A protein surface that mixes exposed hydrocarbon with acidic side chains poses an awkward chemical problem. A binder has to cover the greasy groups without stripping water from nearby carboxylates and leaving them unpaired. The target here, an acyl carrier protein from Hymenobacteraceae, presented such a surface along a helix and its neighbouring loops.

Target sequence: MISSTTSAPKSIAQQVVRIISKRKAIKPARLRAGSSLSRELGFDTLDVVDIILELERSFHITIPDEVPLSTVGDFVNYVSSHTPELEHNRAA

The starting design was a minibinder of 87 residues: SLEDRLYNVYTAYVRGSPERIGAFERVLRGFEVLSATQLAPGVIRYRVRIRKDDPLEHFRRLKALHRALVDLFPPGDLVLRKEPPPQ

Folding the sequences together gives this model.
């Protein structure tokens, strides 16, 4: 019997897609790695800033202003590559 | 107009103590503030103009503004919106 509402572990990709889809109430199934946030999904600059700030907080990372993040895949790849303890920490 | 192509206007609503509002207004010294309207005690609407002709600089400036808001005000005490361009 599970005594808490602990979800199954989600991949970093699943978590990033959820944050992006939540910003515009887009179904996650509509998001492909090549989906451009601005050109295909209608995200403006403020939407992207909001996503970036949420990703930094959620994954405890810094996303430099110079990193070109335009597609869903760009965001997933960056966060996966730069999440210091959730990916590399097996019980440390 | 040409000016509408070069700028976005953002509206920020905040609710906070004089200390928090003062801190935000110090950040706003680096921005072009078009108006600041006190809607009620401790509740202010700001209209801020940001150049958008350089996309990286536009992004950097908007991020700085948004970060200042989330650093100073709880989620229920801030709103930041882009104004539609005038026609």
């Amino acid at each position: 019997m599970i005594s808490s509402t602990t979800s199954a572990p989600k991949s970093i990709a699943q978590q990033v897609v959820r944050i992006i889809s939540k910003r515009k109430a887009i179904k996650p199934a509509r998001l492909r790695a090549g989906s451009s946030l601005s050109r295909e999904l209608g995200f403006d600059t403020l939407d992207v800033v909001d996503i970036i700030l949420e990703l930094e907080r959620s994954f405890h990372i810094t996303i430099p202003d110079e990193v070109p993040l335009s597609t869903v895949g760009d965001f997933v790849n960056y966060v996966s590559s730069h999440t210091p303890e959730l990916e590399h920490n097996r019980a440390a | 107009s040409l000016e509408d192509r070069l700028y976005n206007v953002y509206t920020a609503y905040v609710r906070g103590s004089p200390e928090r509002i003062g801190a935000f207004e110090r950040v706003l010294r680096g921005f072009e503030v078009l108006s600041a309207t006190q809607l009620a005690p401790g509740v202010i609407r700001y209209r801020v103009r940001i150049r958008k002709d350089d996309p990286l600089e536009h992004f950097r400036r908007l991020k700085a503004l948004h970060r200042a808001l989330v650093d100073l005000f709880p989620p229920g005490d801030l709103v930041l919106r882009k104004e539609p361009p005038p026609q």

All structures and binding effects described here were predicted by computation, and none was measured.

The binder approached mainly through its third helix. Its His58, Phe59, Leu62, Lys63 and His66 together covered the target's Thr45, Leu46, Val49, Ile52 and Leu53, while its Arg60, Lys63 and Arg67 met the target's acidic Glu56 and Asp65. Every substitution was made in the binder, and each trial was built on and compared with the best design so far, called the incumbent.

Trial 1 made Leu80→Ile in the fourth strand, where the leucine rested against the target's Leu46. Predicted affinity increased, and the variant became the incumbent. Ile80 kept that contact, and the binder's Tyr10 now reached Leu46 too, although its Leu56 eased away from the target's Asp65. Isoleucine branches close to the backbone and generally suits strands, so it may have helped organize the packing around Leu46.

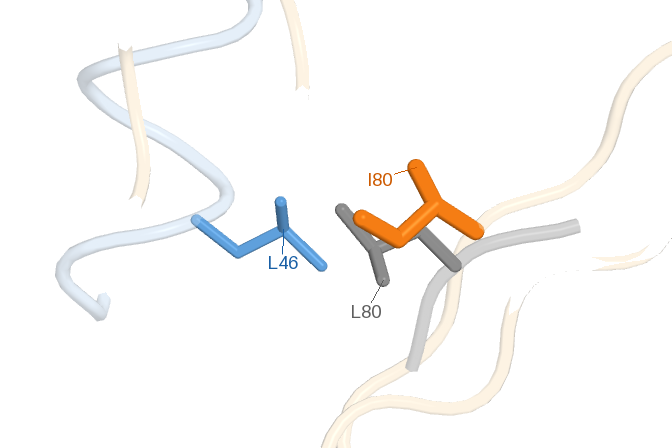
Leu80→Ile beside target Leu46, with the old side chain in gray, the new one in orange and the target in blue. Each close-up shows one of several predicted models, with close polar atoms joined by dashes; the discussion ignores those that don't recur across predictions.

Trial 2 reversed a charge in the second helix with Arg29→Glu. The arginine had no lasting contact with the target. The substitution was predicted to be harmless but brought no gain, and it was not kept. Glutamate also stayed clear of the target, which probably explains the indifference.

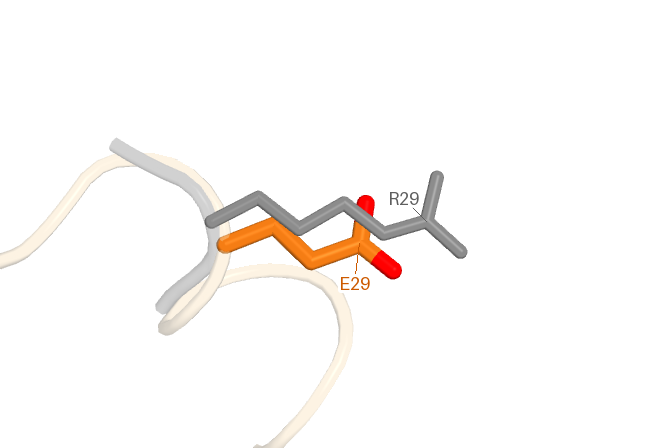
Arg29→Glu, with no target residue near enough to be drawn.

In trial 3, Ile80→Trp placed a large aromatic group where isoleucine had touched the target's Leu46. The variant ranked lower, and its binding arrangement could not be modelled reliably. With both leucine and isoleucine accommodated here, the indole ring may simply have been too bulky.

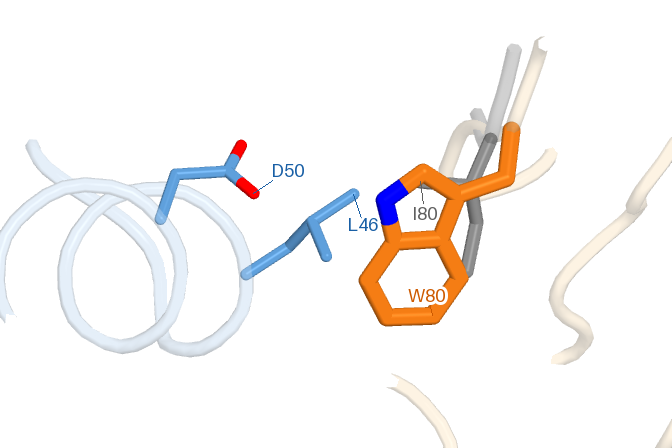
Ile80→Trp near target Leu46 and Asp50.

Trial 4, Arg67→Val, replaced a third-helix residue that lay against the target's Leu53 and formed a salt bridge with Glu56. Predicted affinity decreased sharply, and no dependable complex emerged. Valine has neither the charge to pair with a carboxylate nor arginine's reach, and either loss could have mattered.

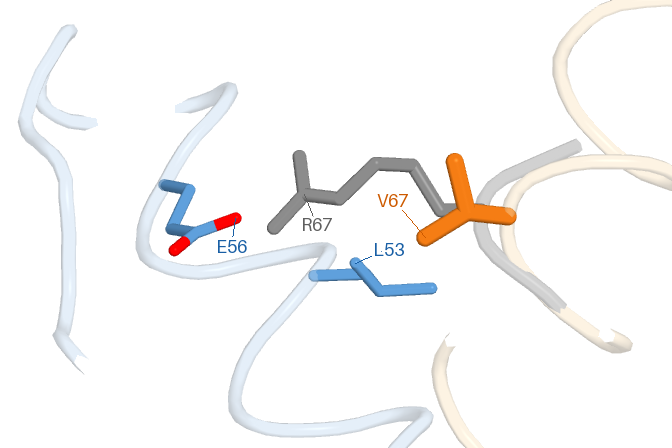
Arg67→Val with target Leu53 and Glu56.

Trial 5 introduced Arg60→Trp, two turns earlier on the same helix, where arginine leaned on the target's Asp65 and paired with its charge. This was predicted to be very harmful. The binder's placement became uncertain, but a plausible cause was the exchange of a flexible cation for a large neutral ring beside an acid.

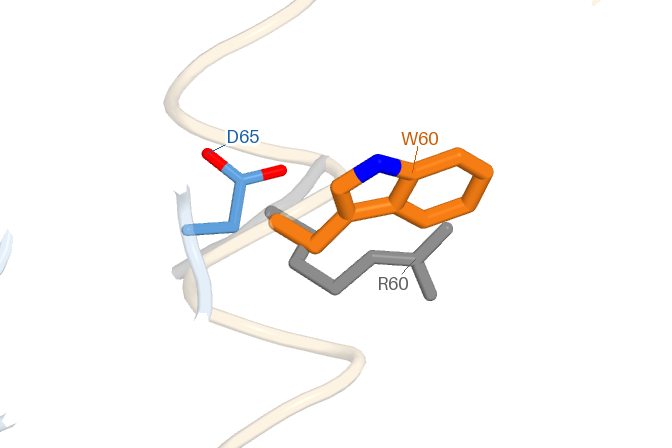
Arg60→Trp next to target Asp65.

Trial 6 used Arg67→Ala to trim the partner of the target's Leu53 and Glu56 to a methyl group. It ranked far below the incumbent and gave no trustworthy interface. Alanine is very comfortable in helices, so valine's weak helix preference was unlikely to be the whole explanation in trial 4. Both results pointed to the loss of arginine's own interactions.

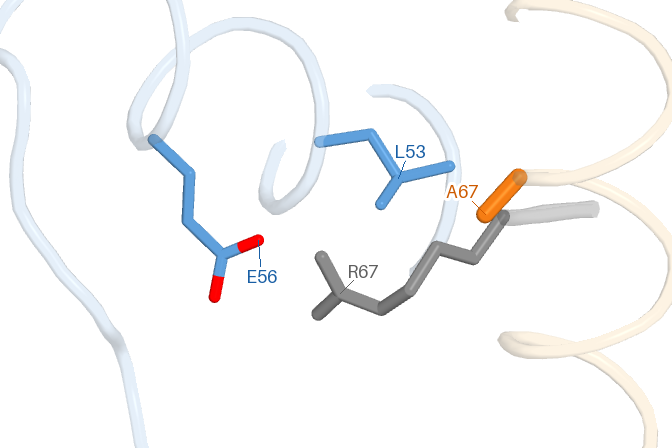
Arg67→Ala with target Leu53 and Glu56.

Trial 7 combined His58→Tyr and Leu62→Thr in the third helix. Both original residues touched the target's Thr45, and the leucine also covered Leu46 and Val49. The pair underperformed badly in silico, leaving the contacts unresolved. A short, polar threonine may have covered that patch poorly, or tyrosine may have crowded its edge; the trial could not separate these effects.

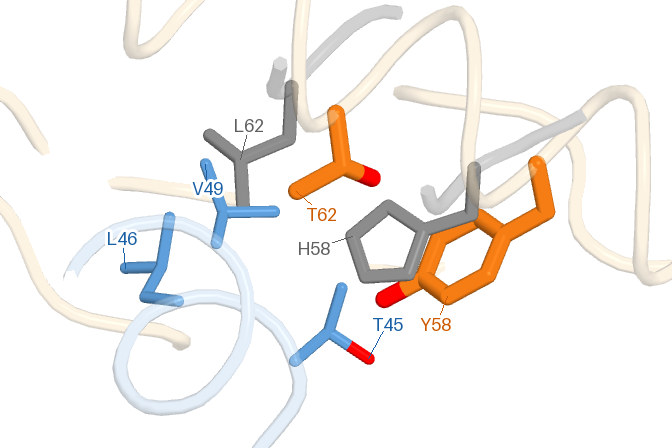
His58→Tyr and Leu62→Thr facing target Thr45, Leu46 and Val49.

Trial 8, Phe59→Met, changed a third-helix ring that spanned the target's Thr45, Val49, Ile52 and Asp65. Predicted affinity decreased. Methionine retained Thr45 and Val49 and picked up Val48, but let go of Ile52 and Asp65. Being hydrophobic was apparently not enough: the broad, rigid ring seemed better able to bridge the target's helix and loop than a slender, flexible chain.

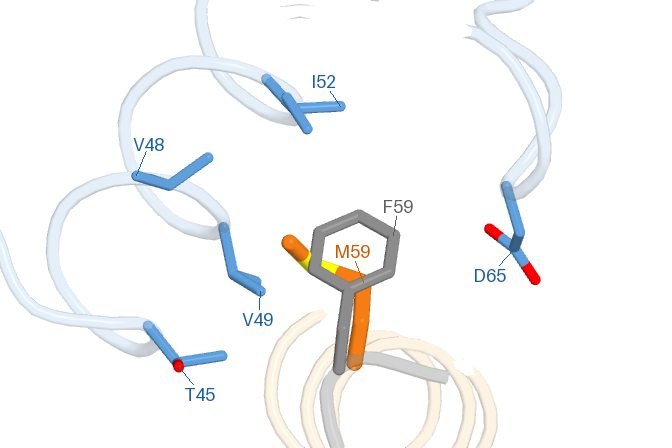
Phe59→Met among target Thr45, Val48, Val49, Ile52 and Asp65.

Trial 9 made Lys63→Arg and His66→Arg. From the middle of the third helix, the lysine lay across the target's Val49 and Leu53, formed salt bridges with Glu56 and Asp65, and hydrogen-bonded to the backbone of the target's Ile63. The histidine touched the target's Val49, Asp50 and Leu53. The variant ranked lower, with no well-defined binding mode. Lysine's compact charged tip may have fitted where arginine's wide one could not, though either substitution could have been responsible. Extra positive charge was evidently no guarantee of improvement on this acidic surface.

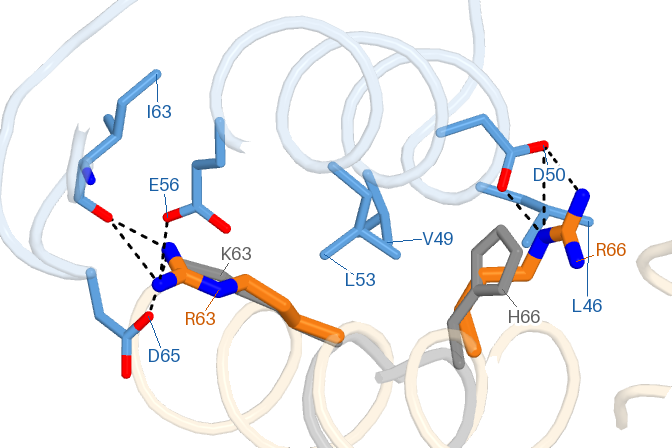
Lys63→Arg and His66→Arg with target Leu46, Val49, Asp50, Leu53, Glu56, Ile63 and Asp65.

Trial 10 paired Phe59→Ile with Arg67→Asn, altering the ring over the target's Thr45, Val49, Ile52 and Asp65 along with the partner of its Leu53 and Glu56. Predicted affinity decreased greatly, and the new contacts could not be established. Losing both aromatic coverage and a salt bridge would fit the earlier results, but the share due to each was unknown.

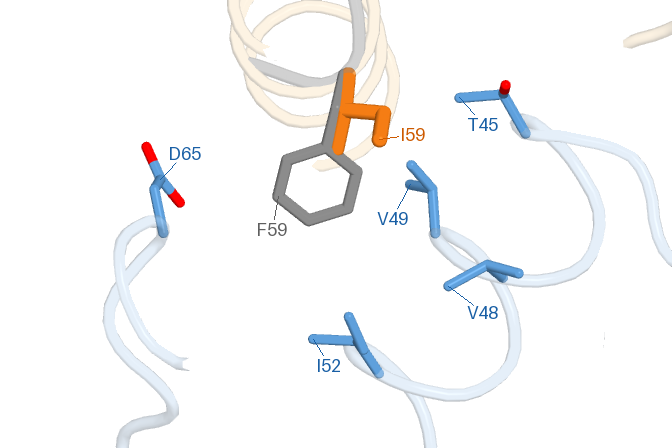
Phe59→Ile, with the variant overlaid on the earlier design's bound position, near target Thr45, Val48, Val49, Ile52 and Asp65.

In trial 11, Tyr10→Phe removed the hydroxyl from a first-strand residue that touched the target's Leu46. The substitution was predicted to be harmful, and the model no longer settled on a clear complex. The contacts did not explain this, since the tyrosine had shown no hydrogen bond to the target. A role for the hydroxyl within the binder was one possibility.

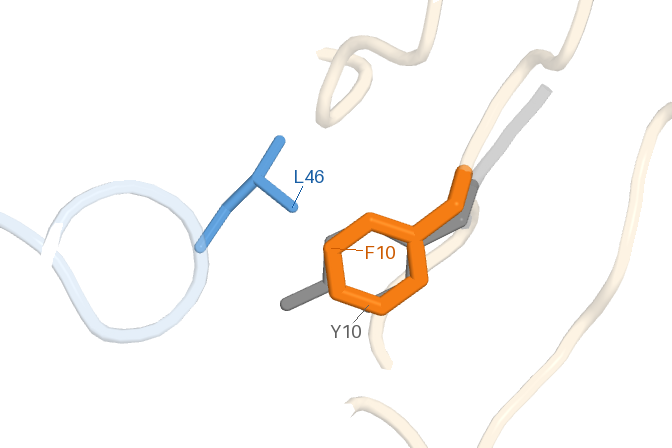
Tyr10→Phe beside target Leu46.

Trial 12 tested Leu62→Ser at the residue seated against the target's Thr45, Leu46 and Val49. The design ranked far lower and could not be placed on the target with any certainty. Serine is small and polar, so it probably left bare the hydrocarbon surface that leucine had shielded from water.

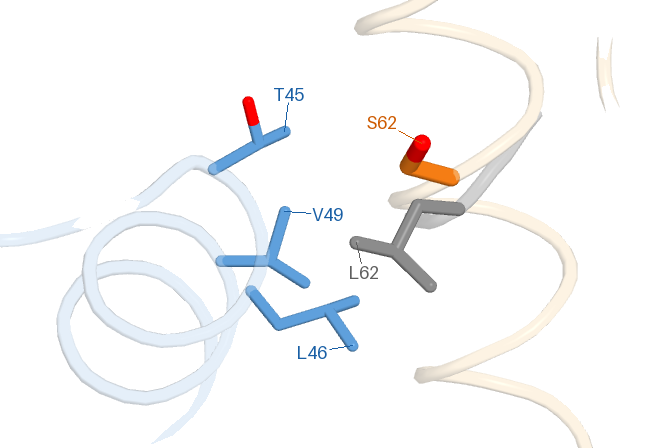
Leu62→Ser facing target Thr45, Leu46 and Val49.

Trial 13, Arg60→Ala, shortened a side chain that formed a salt bridge with the target's Asp65. It underperformed the incumbent in silico. Alanine only grazed Asp65; the binder's Leu56 came back against that residue, and its Phe59 lost touch with the target's Thr45. The missing charge pair probably hurt both variants at position 60, with tryptophan's bulk perhaps accounting for its larger penalty.

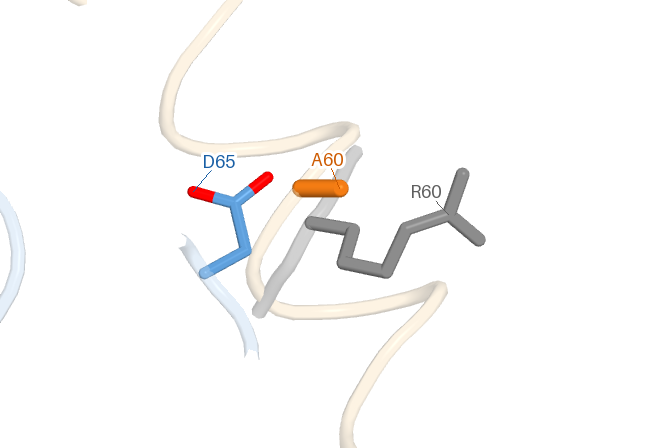
Arg60→Ala next to target Asp65.

Trial 14 brought together Leu62→Phe and Ile80→Met. Both original side chains met the target's Leu46, with the leucine extending to Thr45 and Val49. The combination was predicted to be severely harmful and yielded no credible bound structure. Since both replacements were hydrophobic, a mismatch of shape seemed likely, although it could not be assigned to either position.

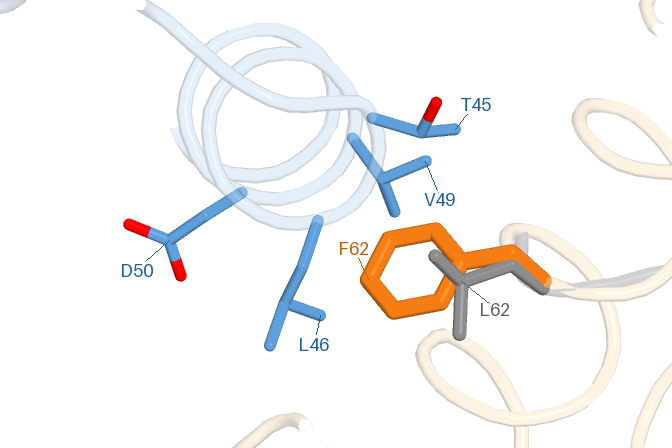
Leu62→Phe, with the variant superimposed on the earlier design's bound position, near target Thr45, Leu46, Val49 and Asp50.

Trial 15 made His58→Gln, where the imidazole ring rested on the target's Thr45. Predicted affinity decreased, and the geometry of the complex was left in doubt. Glutamine can mimic some of histidine's hydrogen bonding, but it lacks the compact ring, which may have been what suited this spot.

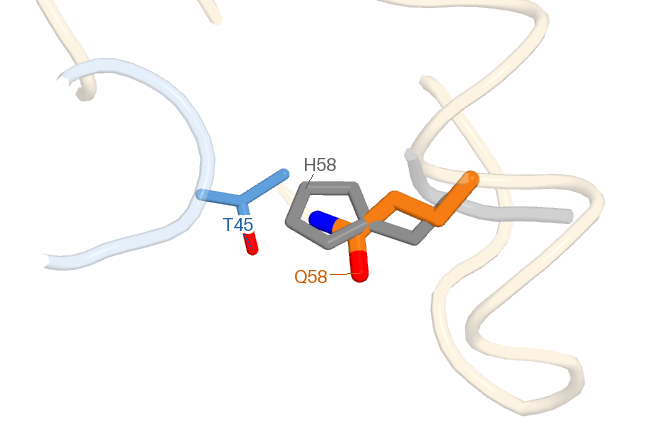
His58→Gln beside target Thr45.

Trial 16 joined Tyr10→Phe to Leu62→Ile. The tyrosine had touched the target's Leu46, and the leucine its Thr45, Leu46 and Val49. This variant underperformed by a wide margin in silico, with no reliable contacts to inspect. The loss exceeded that of Tyr10→Phe alone, suggesting that isoleucine added harm, at least in this combination. The branching that suited a strand at position 80 may have been awkward in a closely packed helix.

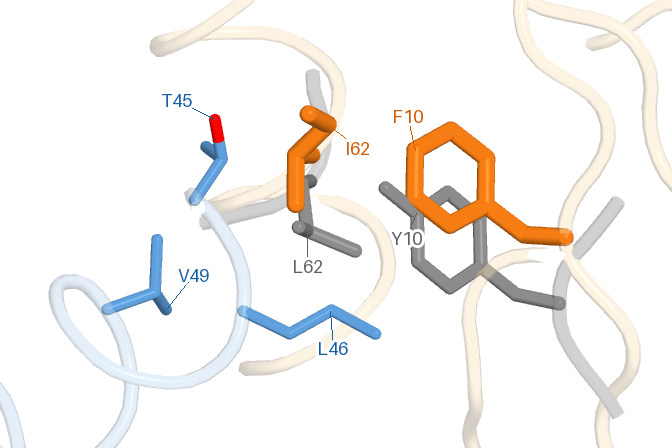
Tyr10→Phe and Leu62→Ile with target Thr45, Leu46 and Val49.

Trial 17, Val70→Leu, lengthened a side chain late in the third helix that only brushed the target's Leu53. The variant ranked higher and became the incumbent. Leu70 settled against Leu53, and a backbone hydrogen bond linked it to the target's Arg57. Nearby, the binder's Asp71 gained a salt bridge with Arg57, and its His66 a hydrogen bond to the target's Asp50. Leucine's extra reach and stronger helix preference probably seated this end of the helix better, allowing the polar groups to meet.

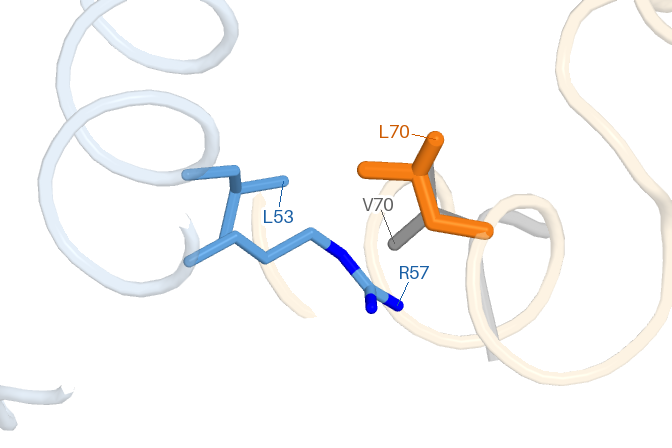
Val70→Leu with target Leu53 and Arg57.

Trial 18 applied Leu56→Arg and Phe59→His. The leucine, early in the third helix, made only glancing contact with the target's Asp65, while the phenylalanine covered that residue along with Thr45, Val49 and Ile52. Predicted affinity decreased steeply, and no convincing arrangement was found. A smaller, more polar ring may have matched the hydrophobic patch poorly, but the arginine was never tested alone and could also have contributed.

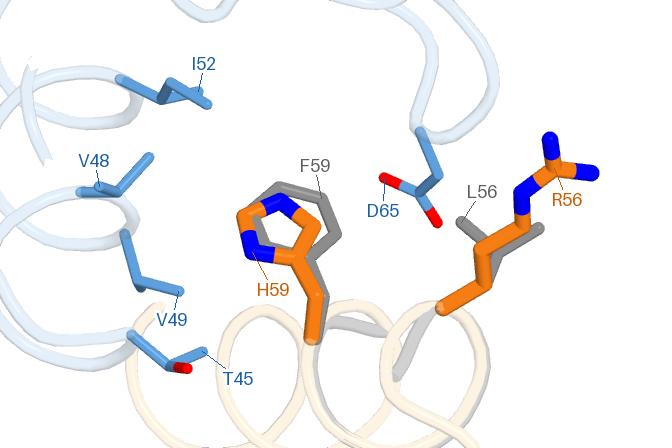
Leu56→Arg and Phe59→His, overlaid on the earlier design's bound position, near target Thr45, Val48, Val49, Ile52 and Asp65.

Trial 19 combined Arg29→Glu in the second helix with Leu78→Asn in the fourth strand. Neither original residue engaged the target consistently. The variant outperformed the incumbent in silico, and both substitutions were kept. The new side chains made no persistent target contacts either, so direct interactions did not explain the gain. Arg29→Glu had been neutral in an earlier background, which hinted at an indirect effect of Asn78 or of the pair without settling the matter.

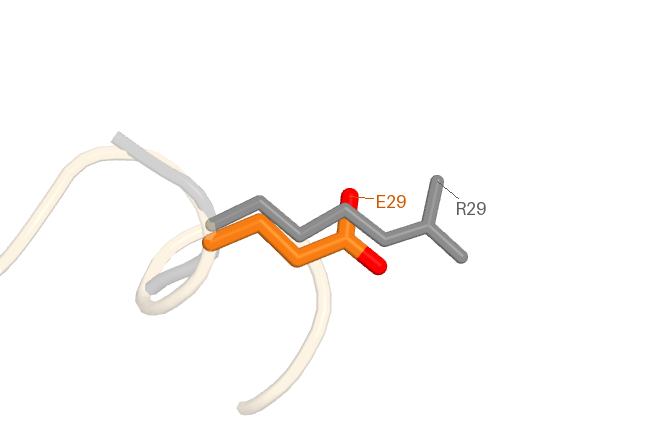
Arg29→Glu, with no target residue within drawing distance.

That variant was the best overall and ranked far higher than the starting design. It carried Arg29→Glu, Val70→Leu, Leu78→Asn and Leu80→Ile.

Final sequence: SLEDRLYNVYTAYVRGSPERIGAFERVLEGFEVLSATQLAPGVIRYRVRIRKDDPLEHFRRLKALHRALLDLFPPGDNVIRKEPPPQ

Its interface was predicted with confidence. The binder's Leu56 again lay against the target's Asp65, and its Arg60 paired with the target's Glu66 as well as Asp65. The binder's Leu70 still covered the target's Leu53, although the backbone hydrogen bond to Arg57 was no longer evident.

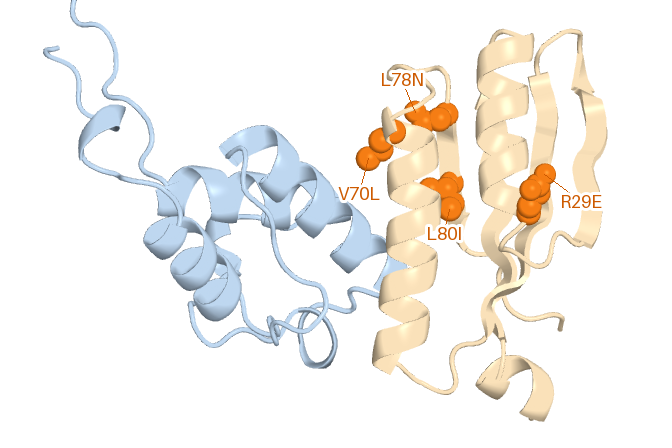
The whole final complex, with the target in pale blue, the binder in pale orange and the side chains that differ from the start as orange spheres.

For this target, the predictions favored a helix with closely fitted hydrophobic side chains, bordered by matching charges. At the centre they preferred an aromatic Phe59 reaching from the target's Thr45, Val49 and Ile52 to its Asp65, and Leu62 over the target's Thr45, Leu46 and Val49. The binder's Ile80 and Tyr10, hydroxyl included, flanked the target's Leu46, its His58 ring met the target's Thr45, and its Leu70 was long enough to cover the target's Leu53.

Around that patch, the favored design placed long cations against the acids: Arg60 for the target's Asp65 and Glu66, Lys63 for Glu56 and Asp65, and Arg67 for Glu56. The binder's His66 and Asp71 supplied polar partners for the target's Asp50 and Arg57, respectively, although these two, like Lys63, were never varied alone. The predictions argued against removing either interface arginine, giving up the phenyl ring at 59, making position 62 small or polar, or putting a bulky ring at 80. Even conservative substitutions could lower predicted affinity, so the shape of each side chain appeared to matter alongside its chemical class.